# Shaping a minibinder for a deaminase surface

Target, a CMP/dCMP-type deaminase domain-containing protein from Candidatus Roizmanbacteria: MIEEQTMRELIKYGYEKLEKNNAYPFCAFVVRNGVIVSKGYNSKVNLVGDKTTHGEMEALSIACKTLQIRNLIFGKEYELYSTCEPCLACFDTALWHRIGKIIFSVDKHDFPEYFHDHPYSIEDFEKQNPGLISIKRGVLHNEGIALFKKAKQKYGW

Starting minibinder, 66 residues: MEDLSPRQRDDHIEEAIGYALTALDNGLPDATVFDLAEMVRFMIRNVRGVDLDAVEREFRRQARAR

The predicted pose of the binder on its target:
């Protein structure tokens, strides 16, 4: 499946950032028709959670600049892949840019000690914006779990 | 939709402003401070208890300081 192939590449990118960049593997790709357009990770901090440096937002900003996207609007053929369930800010950013679909591996319930911040799921955000963006959770979930377990082991959370 | 806690609300506002400032610094094509201010308002539009005008004023203040 193209989604699984793309998620496999993203998880590989997450291992790279964990091992080589001393970063948590909060990573994302912007993808158009199965082709990776941009890559992002939490690049500004050594893992204390910079509120302004999400992998999703970095990937979206890089894609805008690289593609010279007019009016900040991508289109429904553009998809956002994330290693983990996006927060509200990242969901709204993708929606503003008219991303057609968000695909992710692990969710906030997989690591509640790390992702616990509010009662909403990304599907609650989708329901408030019907027909605008689709969601697919749990892609390569076991592989995503393994990535974040290694991060947890490395950083102790 | 349930209200976010004050901390969660502040975090979300900070993230919205932060992304818009990053977009400004990156010099995204055809994006003005006005366009980015509208994006910030969009990102927080559904969060209850948020003064949208105050958030936009804070974004514009930080944008001018850059």
């Amino acid at each position: 499946m193209i989604e699984e192939q793309t998620m496999r590449e993203l998880i590989k990118y997450g291992y790279e950032k964990l091992e080589k960049n001393n970063a948590y593997p909060f990573c994302a790709f912007v993808v158009r028709n199965g082709v990776i357009v941009s890559k992002g990770y939490n690049s500004k901090v050594n893992l204390v959670g910079d509120k302004t440096t999400h992998g999703e937002m970095e990937a979206l900003s890089i894609a805008c600049k690289t593609l010279q996207i007019r009016n900040l609007i991508f289109g429904k053929e553009y998809e956002l892949y994330s290693t983990c369930e996006p927060c509200l800010a990242c969901f709204d950013t993708a929606l503003w840019h008219r991303i057609g679909k968000i695909i992710f591996s692990v969710d906030k319930h997989d690591f509640p000690e790390y992702f616990h911040d509010h009662p909403y799921s990304i599907e609650d955000f989708e329901k408030q914006n019907p027909g605008l963006i689709s969601i697919k959770r749990g892609v390569l979930h076991n592989e995503g779990i393994a990535l974040f377990k290694k991060a947890k082991q490395k950083y102790g959370w | 939709m349930e209200d976010l806690s004050p901390r969660q609300r502040d975090d979300h506002i900070e993230e919205a402003i932060g992304y818009a400032l990053t977009a400004l610094d990156n010099g995204l094509p055809d994006a003005t401070v006005f366009d980015l201010a509208e994006m910030v308002r969009f990102m927080i539009r559904n969060v209850r208890g948020v003064d949208l005008d105050a958030v936009e004023r804070e974004f514009r203040r930080q944008a001018r300081a850059r």

The site spans the target helices carrying Met57, Ser61 and Cys64 and Leu88, Asp92 and Trp96, along with nearby loops that include Arg70 and Tyr120. The binder meets it with two helices and their adjoining loops. All structures and outcomes here are computed, and none of the binders has been made or measured.

Each trial alters the current lead, the best design so far, beginning with the starting sequence. Only changes that improve on it are carried forward.

## Around the target's Asp92, Trp96 and Asp117

Problem 1. In helix 2, binder Arg45 forms a salt bridge with target Asp92 and a hydrogen bond to target Asn129. What does R45P do?

Solution. Predicted affinity falls, and the binder's placement becomes uncertain. Proline can replace neither interaction and probably disturbs the helix too.

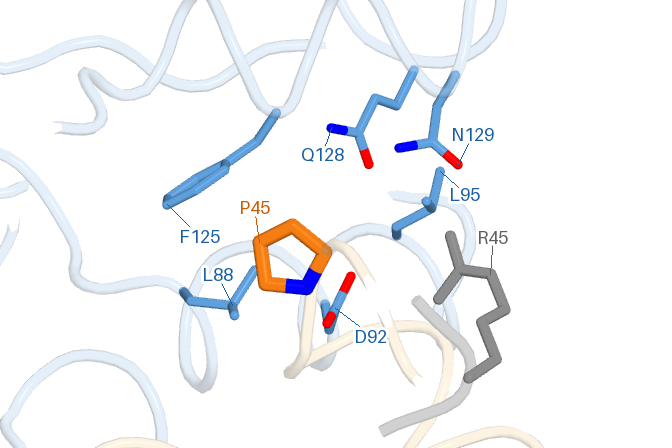
R45P overlaid on the lead's pose, with the old side chain gray, the new one orange and target residues, including Asp92 and Asn129, blue. Here and below, any dashes link polar atoms that lie close in one sampled model; the text counts only contacts that most of the models share.

Problem 2. Binder Met43 rests against target Ala89 and Asp92. How does M43L fare?

Solution. It comes out behind in the prediction, with no reliable docking. Leucine is also hydrophobic, but its branched shape may fit less well than flexible methionine.

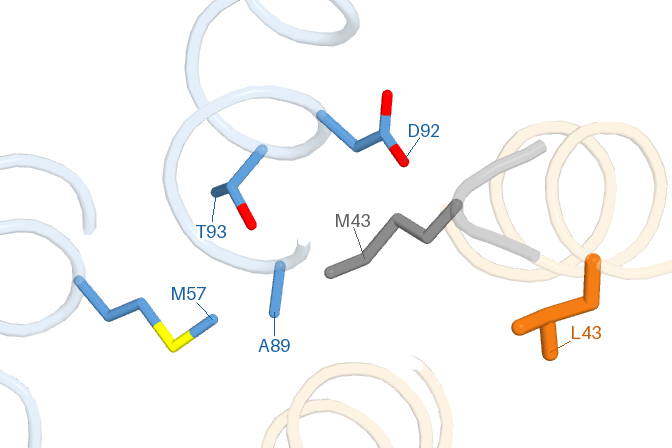
M43L overlaid on the lead's pose near target Met57, Ala89 and Asp92.

Problem 3. Binder Asp35, in helix 2, only grazes target Trp96. What follows from D35A?

Solution. The predicted effect is negative, and no clear binding mode remains. So faint a contact does not explain the loss.

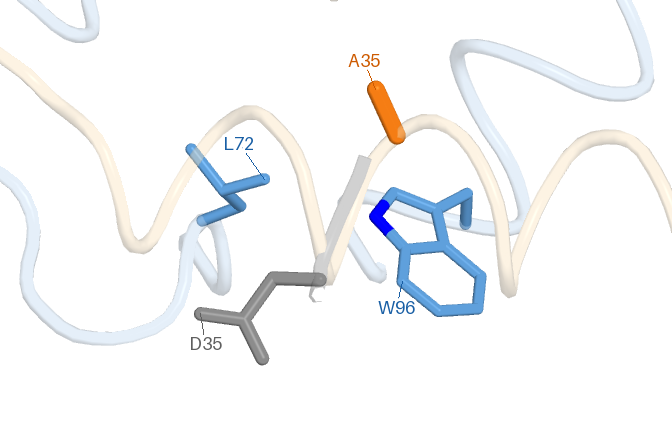
D35A overlaid on the lead's pose beside target Leu72 and Trp96.

Problem 4. In helix 1, binder Gln8 hydrogen-bonds to the backbone of target Asp117. What is the effect of Q8H?

Solution. Predicted affinity is about the same, so Gln8 stays. Histidine merely brushes target Asp117 and Pro119, suggesting that the hydrogen bond contributes little.

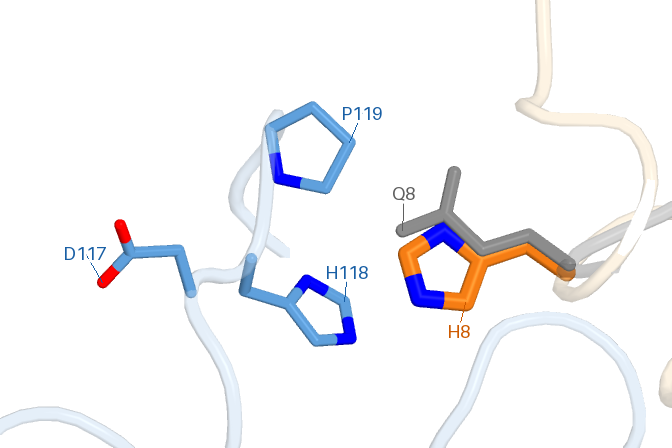
Q8H beside target Asp117, His118 and Pro119.

Problem 5. Binder Phe42, in helix 2, lies against target Leu95 and Trp96. How does F42H compare?

Solution. The change is predicted to diminish binding, and the complex is poorly defined. A smaller, more polar ring probably suits these hydrophobic neighbours less well.

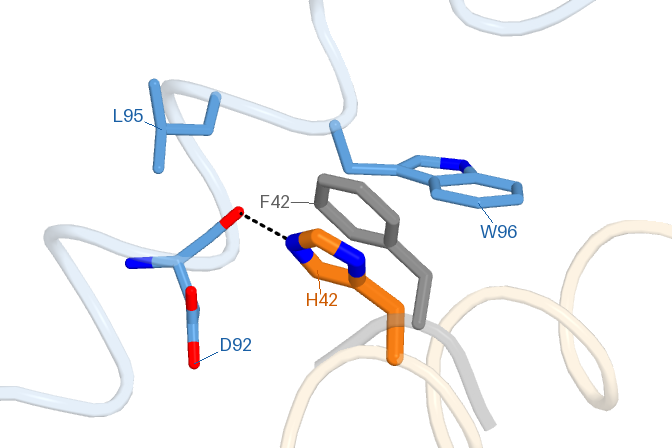
F42H with target Asp92, Leu95 and Trp96.

Problem 6. What if the same binder ring, against target Leu95 and Trp96, is replaced through F42R?

Solution. Predicted affinity falls, leaving no trustworthy pose. Arginine could in principle pair with nearby target Asp92, but charge seems a poor substitute for nonpolar packing here.

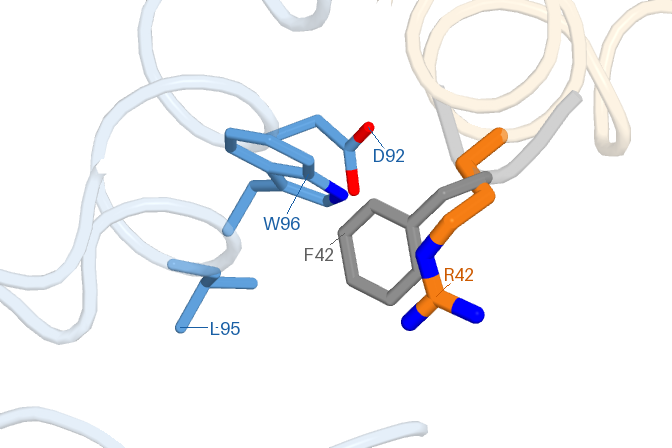
F42R with target Asp92, Leu95 and Trp96.

Problem 7. Binder Asp35 sits at the edge of target Trp96. What does D35F do?

Solution. This variant comes out behind in the prediction and cannot be placed reliably. Since small and large nonpolar replacements both lose, the aspartate's charge or polarity may matter.

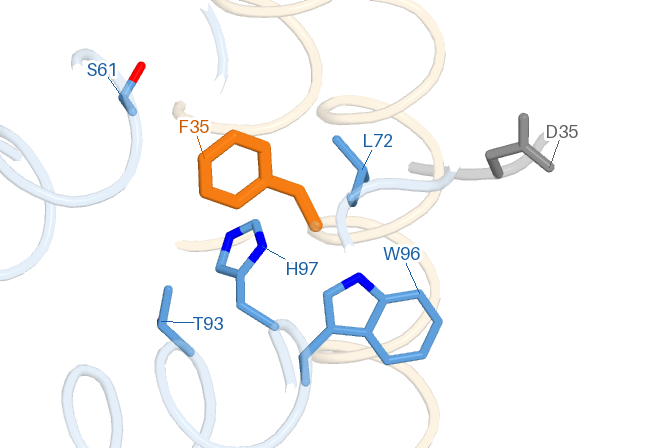
D35F overlaid on the lead's pose near target Leu72, Trp96 and His97.

Problem 8. Binder His12, in helix 1, contacts target Leu88 and Ala89. How does H12D fare?

Solution. Its predicted effect is negative, and the docking is uncertain. Aspartate probably gives up the ring's packing while bringing a like charge near target Asp92.

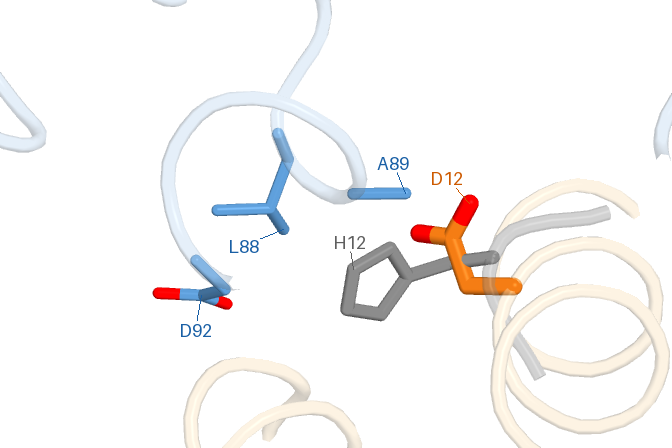
H12D overlaid on the lead's pose by target Leu88, Ala89 and Asp92.

## The target's helical face and Tyr120 loop

Problem 9. Binder Ala23, in helix 1, has no consistent contact with the target. What follows from A23L?

Solution. Predicted affinity rises sharply, and this becomes the current lead. Leucine reaches target Ser61 and Cys64, probably filling space that alanine leaves empty. Other contacts shift too: binder Tyr19 gains target Ser61 and binder Leu4 gains target Pro119, while binder Met43 leaves target Ala89 and Asp92.

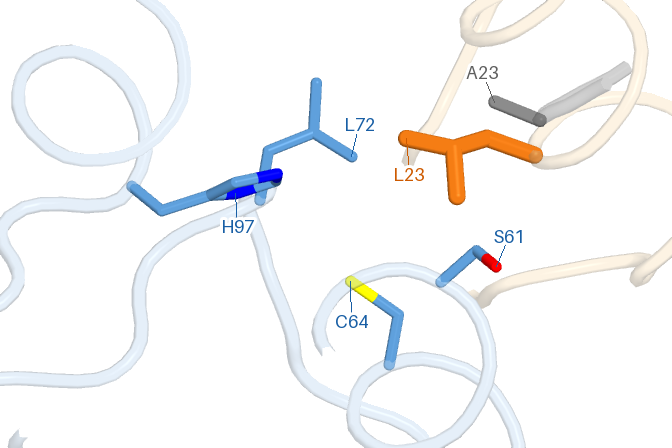
A23L with target Ser61, Cys64, Leu72 and His97.

Problem 10. Binder Met43 now lies against target Met57. What is the effect of M43K?

Solution. It is predicted to diminish binding. Lysine hydrogen-bonds to target Thr93, but binder Arg45 loses its bond to target Asn129. Partly burying a charge may cost more than the new bond returns.

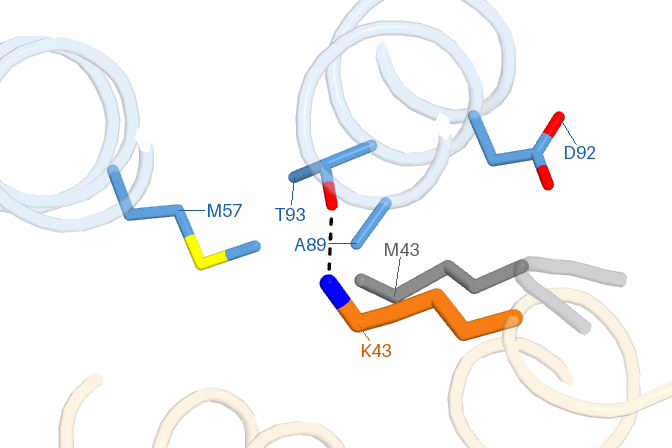
M43K among target Met57, Asp92 and Thr93.

Problem 11. In the N-terminal loop, binder Asp3 hydrogen-bonds through its backbone to target Tyr120. How does D3V compare?

Solution. Predicted affinity holds level, and Asp3 stays. Valine finds no steady partner, and binder Glu2 also loses its backbone bond to target Tyr120. These bonds appear dispensable.

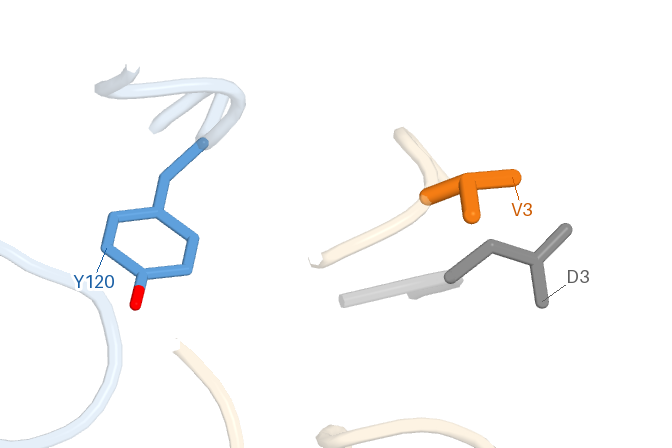
D3V beside target Tyr120.

Problem 12. Binder Phe42 now touches target Asp92, Leu95 and Trp96. What does F42W do?

Solution. Predicted affinity falls steeply. Tryptophan keeps only target Trp96, binder Leu36 loses target Leu72, and the binder's N-terminal backbone bonds to target Tyr120 disappear. The larger ring probably fails to fit and shifts the binder.

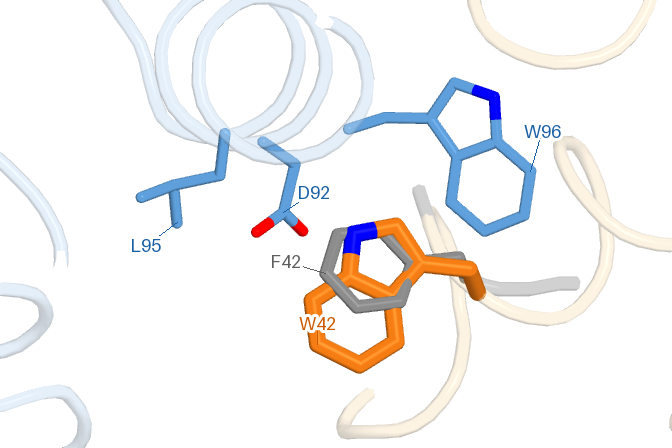
F42W with target Asp92, Leu95 and Trp96.

Problem 13. Binder Glu15, in helix 1, rests on target Ala89. How does E15A fare?

Solution. It comes out ahead in the prediction and joins A23L in the current lead. Alanine contacts target Met57, although binder Glu2 loses its backbone bond to target Tyr120. A small, helix-favoring residue likely suits this rather nonpolar spot better than a carboxylate.

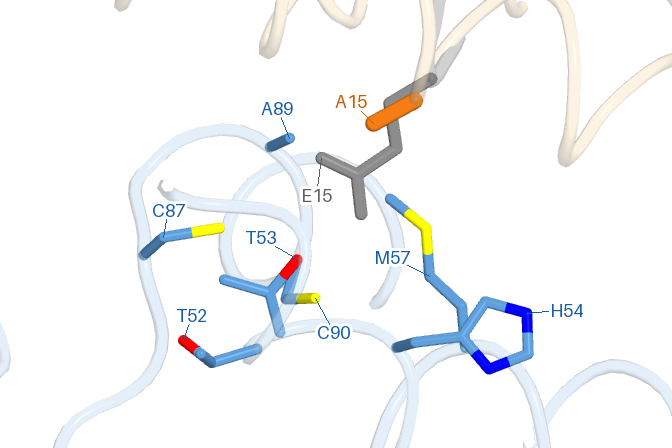
E15A near target His54, Met57 and Ala89.

Problem 14. Binder Phe42 still meets target Asp92, Leu95 and Trp96. What does F42H do in this background?

Solution. The predicted effect is strongly negative. Histidine keeps those partners and adds a hydrogen bond to the backbone of target Asp92, so the contacts alone do not explain the loss. Burying a polar ring may be the cost.

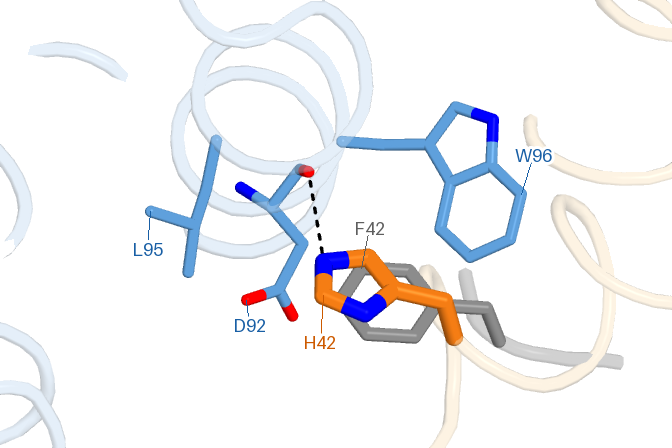
F42H in this background, with target Asp92, Leu95 and Trp96.

## The edges of the interface

Problem 15. Binder Glu2 touches target Pro119 and Tyr120, and binder Leu23 touches target Ser61 and Cys64. What do E2I and L23I do together?

Solution. The pair is predicted to boost binding, and both enter the current lead. Binder Ile2 nestles among target Leu88, Tyr120, Phe125 and Gln128, while binder Ile23 keeps leucine's partners. Target Gln68 now meets binder Leu28 instead of Pro29. Hydrophobic burial at position 2 is a plausible reason, but neither change is tested alone.

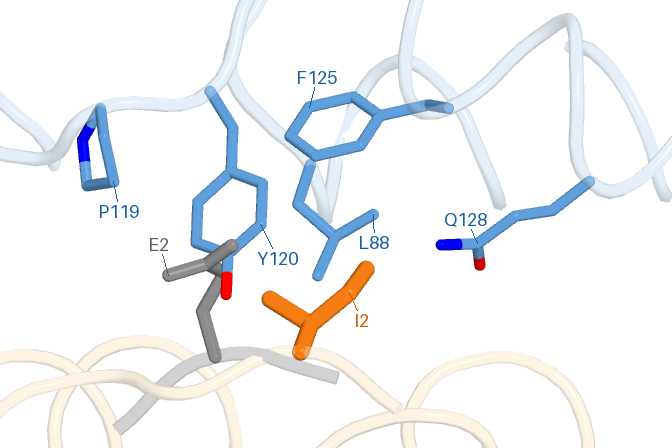
E2I with target Leu88, Tyr120, Phe125 and Gln128.

Problem 16. Binder Ile2 sits among target Leu88, Tyr120, Phe125 and Gln128, while binder Thr22, in helix 1, skims target Ser61. How do I2K and T22S fare together?

Solution. Predicted affinity falls. Binder Lys2 keeps only target Tyr120, through packing and a backbone hydrogen bond. Binder Ser22 bonds to target Ser61, but binder Asn46 loses its bond to target Gln128. Uncovering the hydrophobic patch may be responsible, though the two changes cannot be separated.

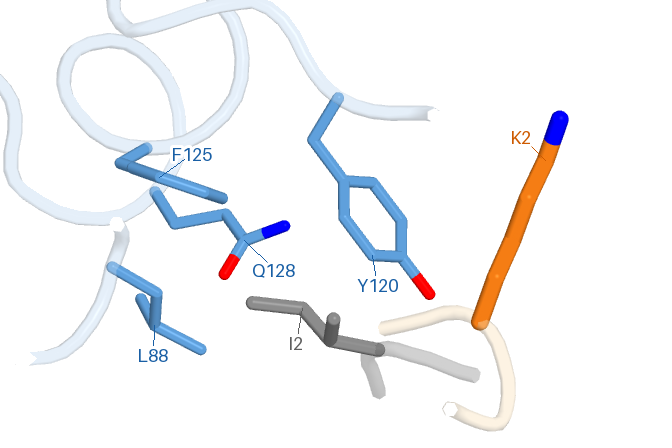
I2K with target Leu88, Tyr120, Phe125 and Gln128.

Problem 17. Binder Asp35 still makes only glancing contact with target Trp96. What follows from D35L?

Solution. The variant comes out far behind in the prediction, without a dependable pose. Like alanine and phenylalanine, leucine removes a charge that may support the binder's fold or orientation.

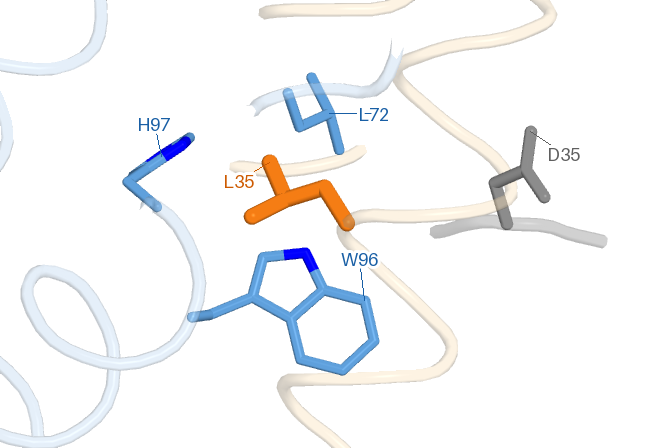
D35L overlaid on the lead's pose near target Leu72, Trp96 and His97.

Problem 18. Binder Leu28, in the loop between the helices, leans on target Cys64 and Gln68. What does L28R do?

Solution. The predicted effect is neutral, so Leu28 stays. Arginine hydrogen-bonds to the backbones of target Cys64, Leu67 and Ile69 and touches target Leu72. These interactions seem roughly to replace leucine's.

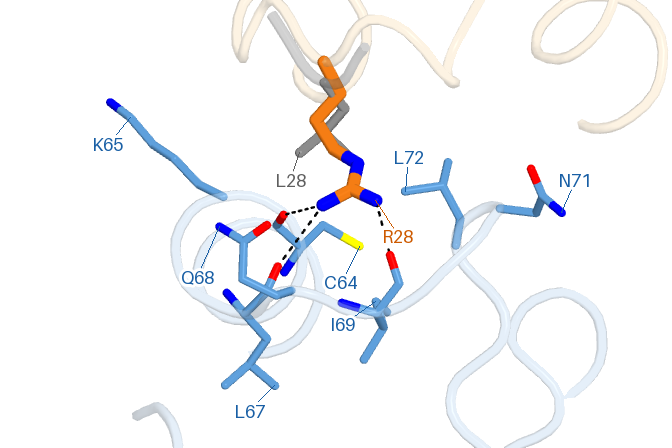
L28R with target Cys64, Leu67, Gln68, Ile69 and Leu72.

Problem 19. Binder Asp11, in helix 1, lightly brushes target Val48 and Thr52. How does D11S compare?

Solution. Predicted affinity hardly moves, and Asp11 stays. Serine has no lasting target contact, and binder Asn46 loses its bond to target Gln128. Position 11 appears peripheral.

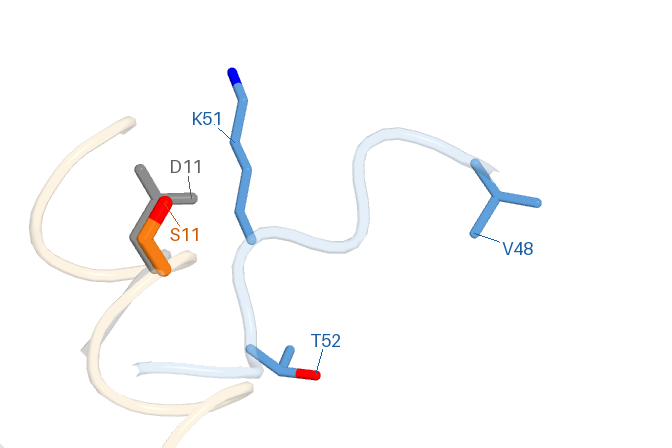
D11S near target Val48, Lys51 and Thr52.

## The whole interface

The best design comes from trial 15. It differs from the start by E2I, E15A and A23I, and comes out far ahead of it in the prediction, with a confidently modelled interface.

Final sequence: MIDLSPRQRDDHIEAAIGYALTILDNGLPDATVFDLAEMVRFMIRNVRGVDLDAVEREFRRQARAR

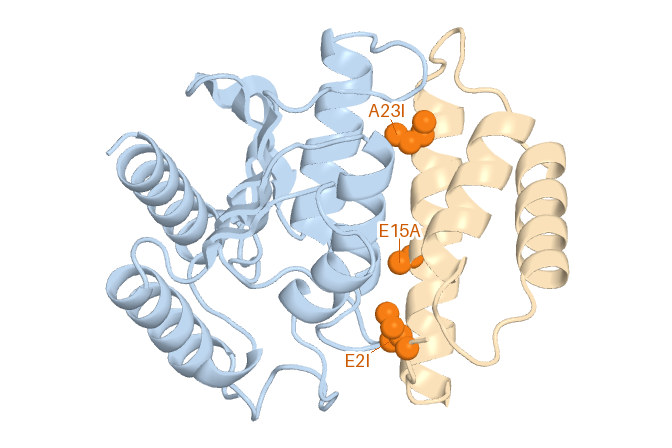
The final complex, with the target pale blue, the binder pale orange and the side chains that differ from the start as orange spheres.

On binder helix 2, the predictions favor Phe42 against target Leu95 and Trp96, a flexible, uncharged Met43, and Arg45 paired with target Asp92, although only proline is compared with that arginine. They also favor keeping binder Asp35, despite its scant contact.

On binder helix 1, they favor His12 over aspartate beside target Leu88 and Ala89, a small neutral residue at position 15, and a larger aliphatic one at position 23 against target Ser61 and Cys64. Binder Tyr19 spans target Met57 to His97 in the model, but is never varied. In the binder's loops, paired changes suggest a hydrophobic residue at position 2 facing target Tyr120 and Phe125, while position 28 accepts leucine or arginine. Binder positions 3, 8 and 11 tolerate the changes tried.

The predictions argue against a polar, charged or oversized residue at binder position 42, leucine or lysine at 43, proline at 45, acids at 12 and 15, and nonpolar replacements at 35. Across this site, they reward well-fitted nonpolar packing more reliably than an added hydrogen bond.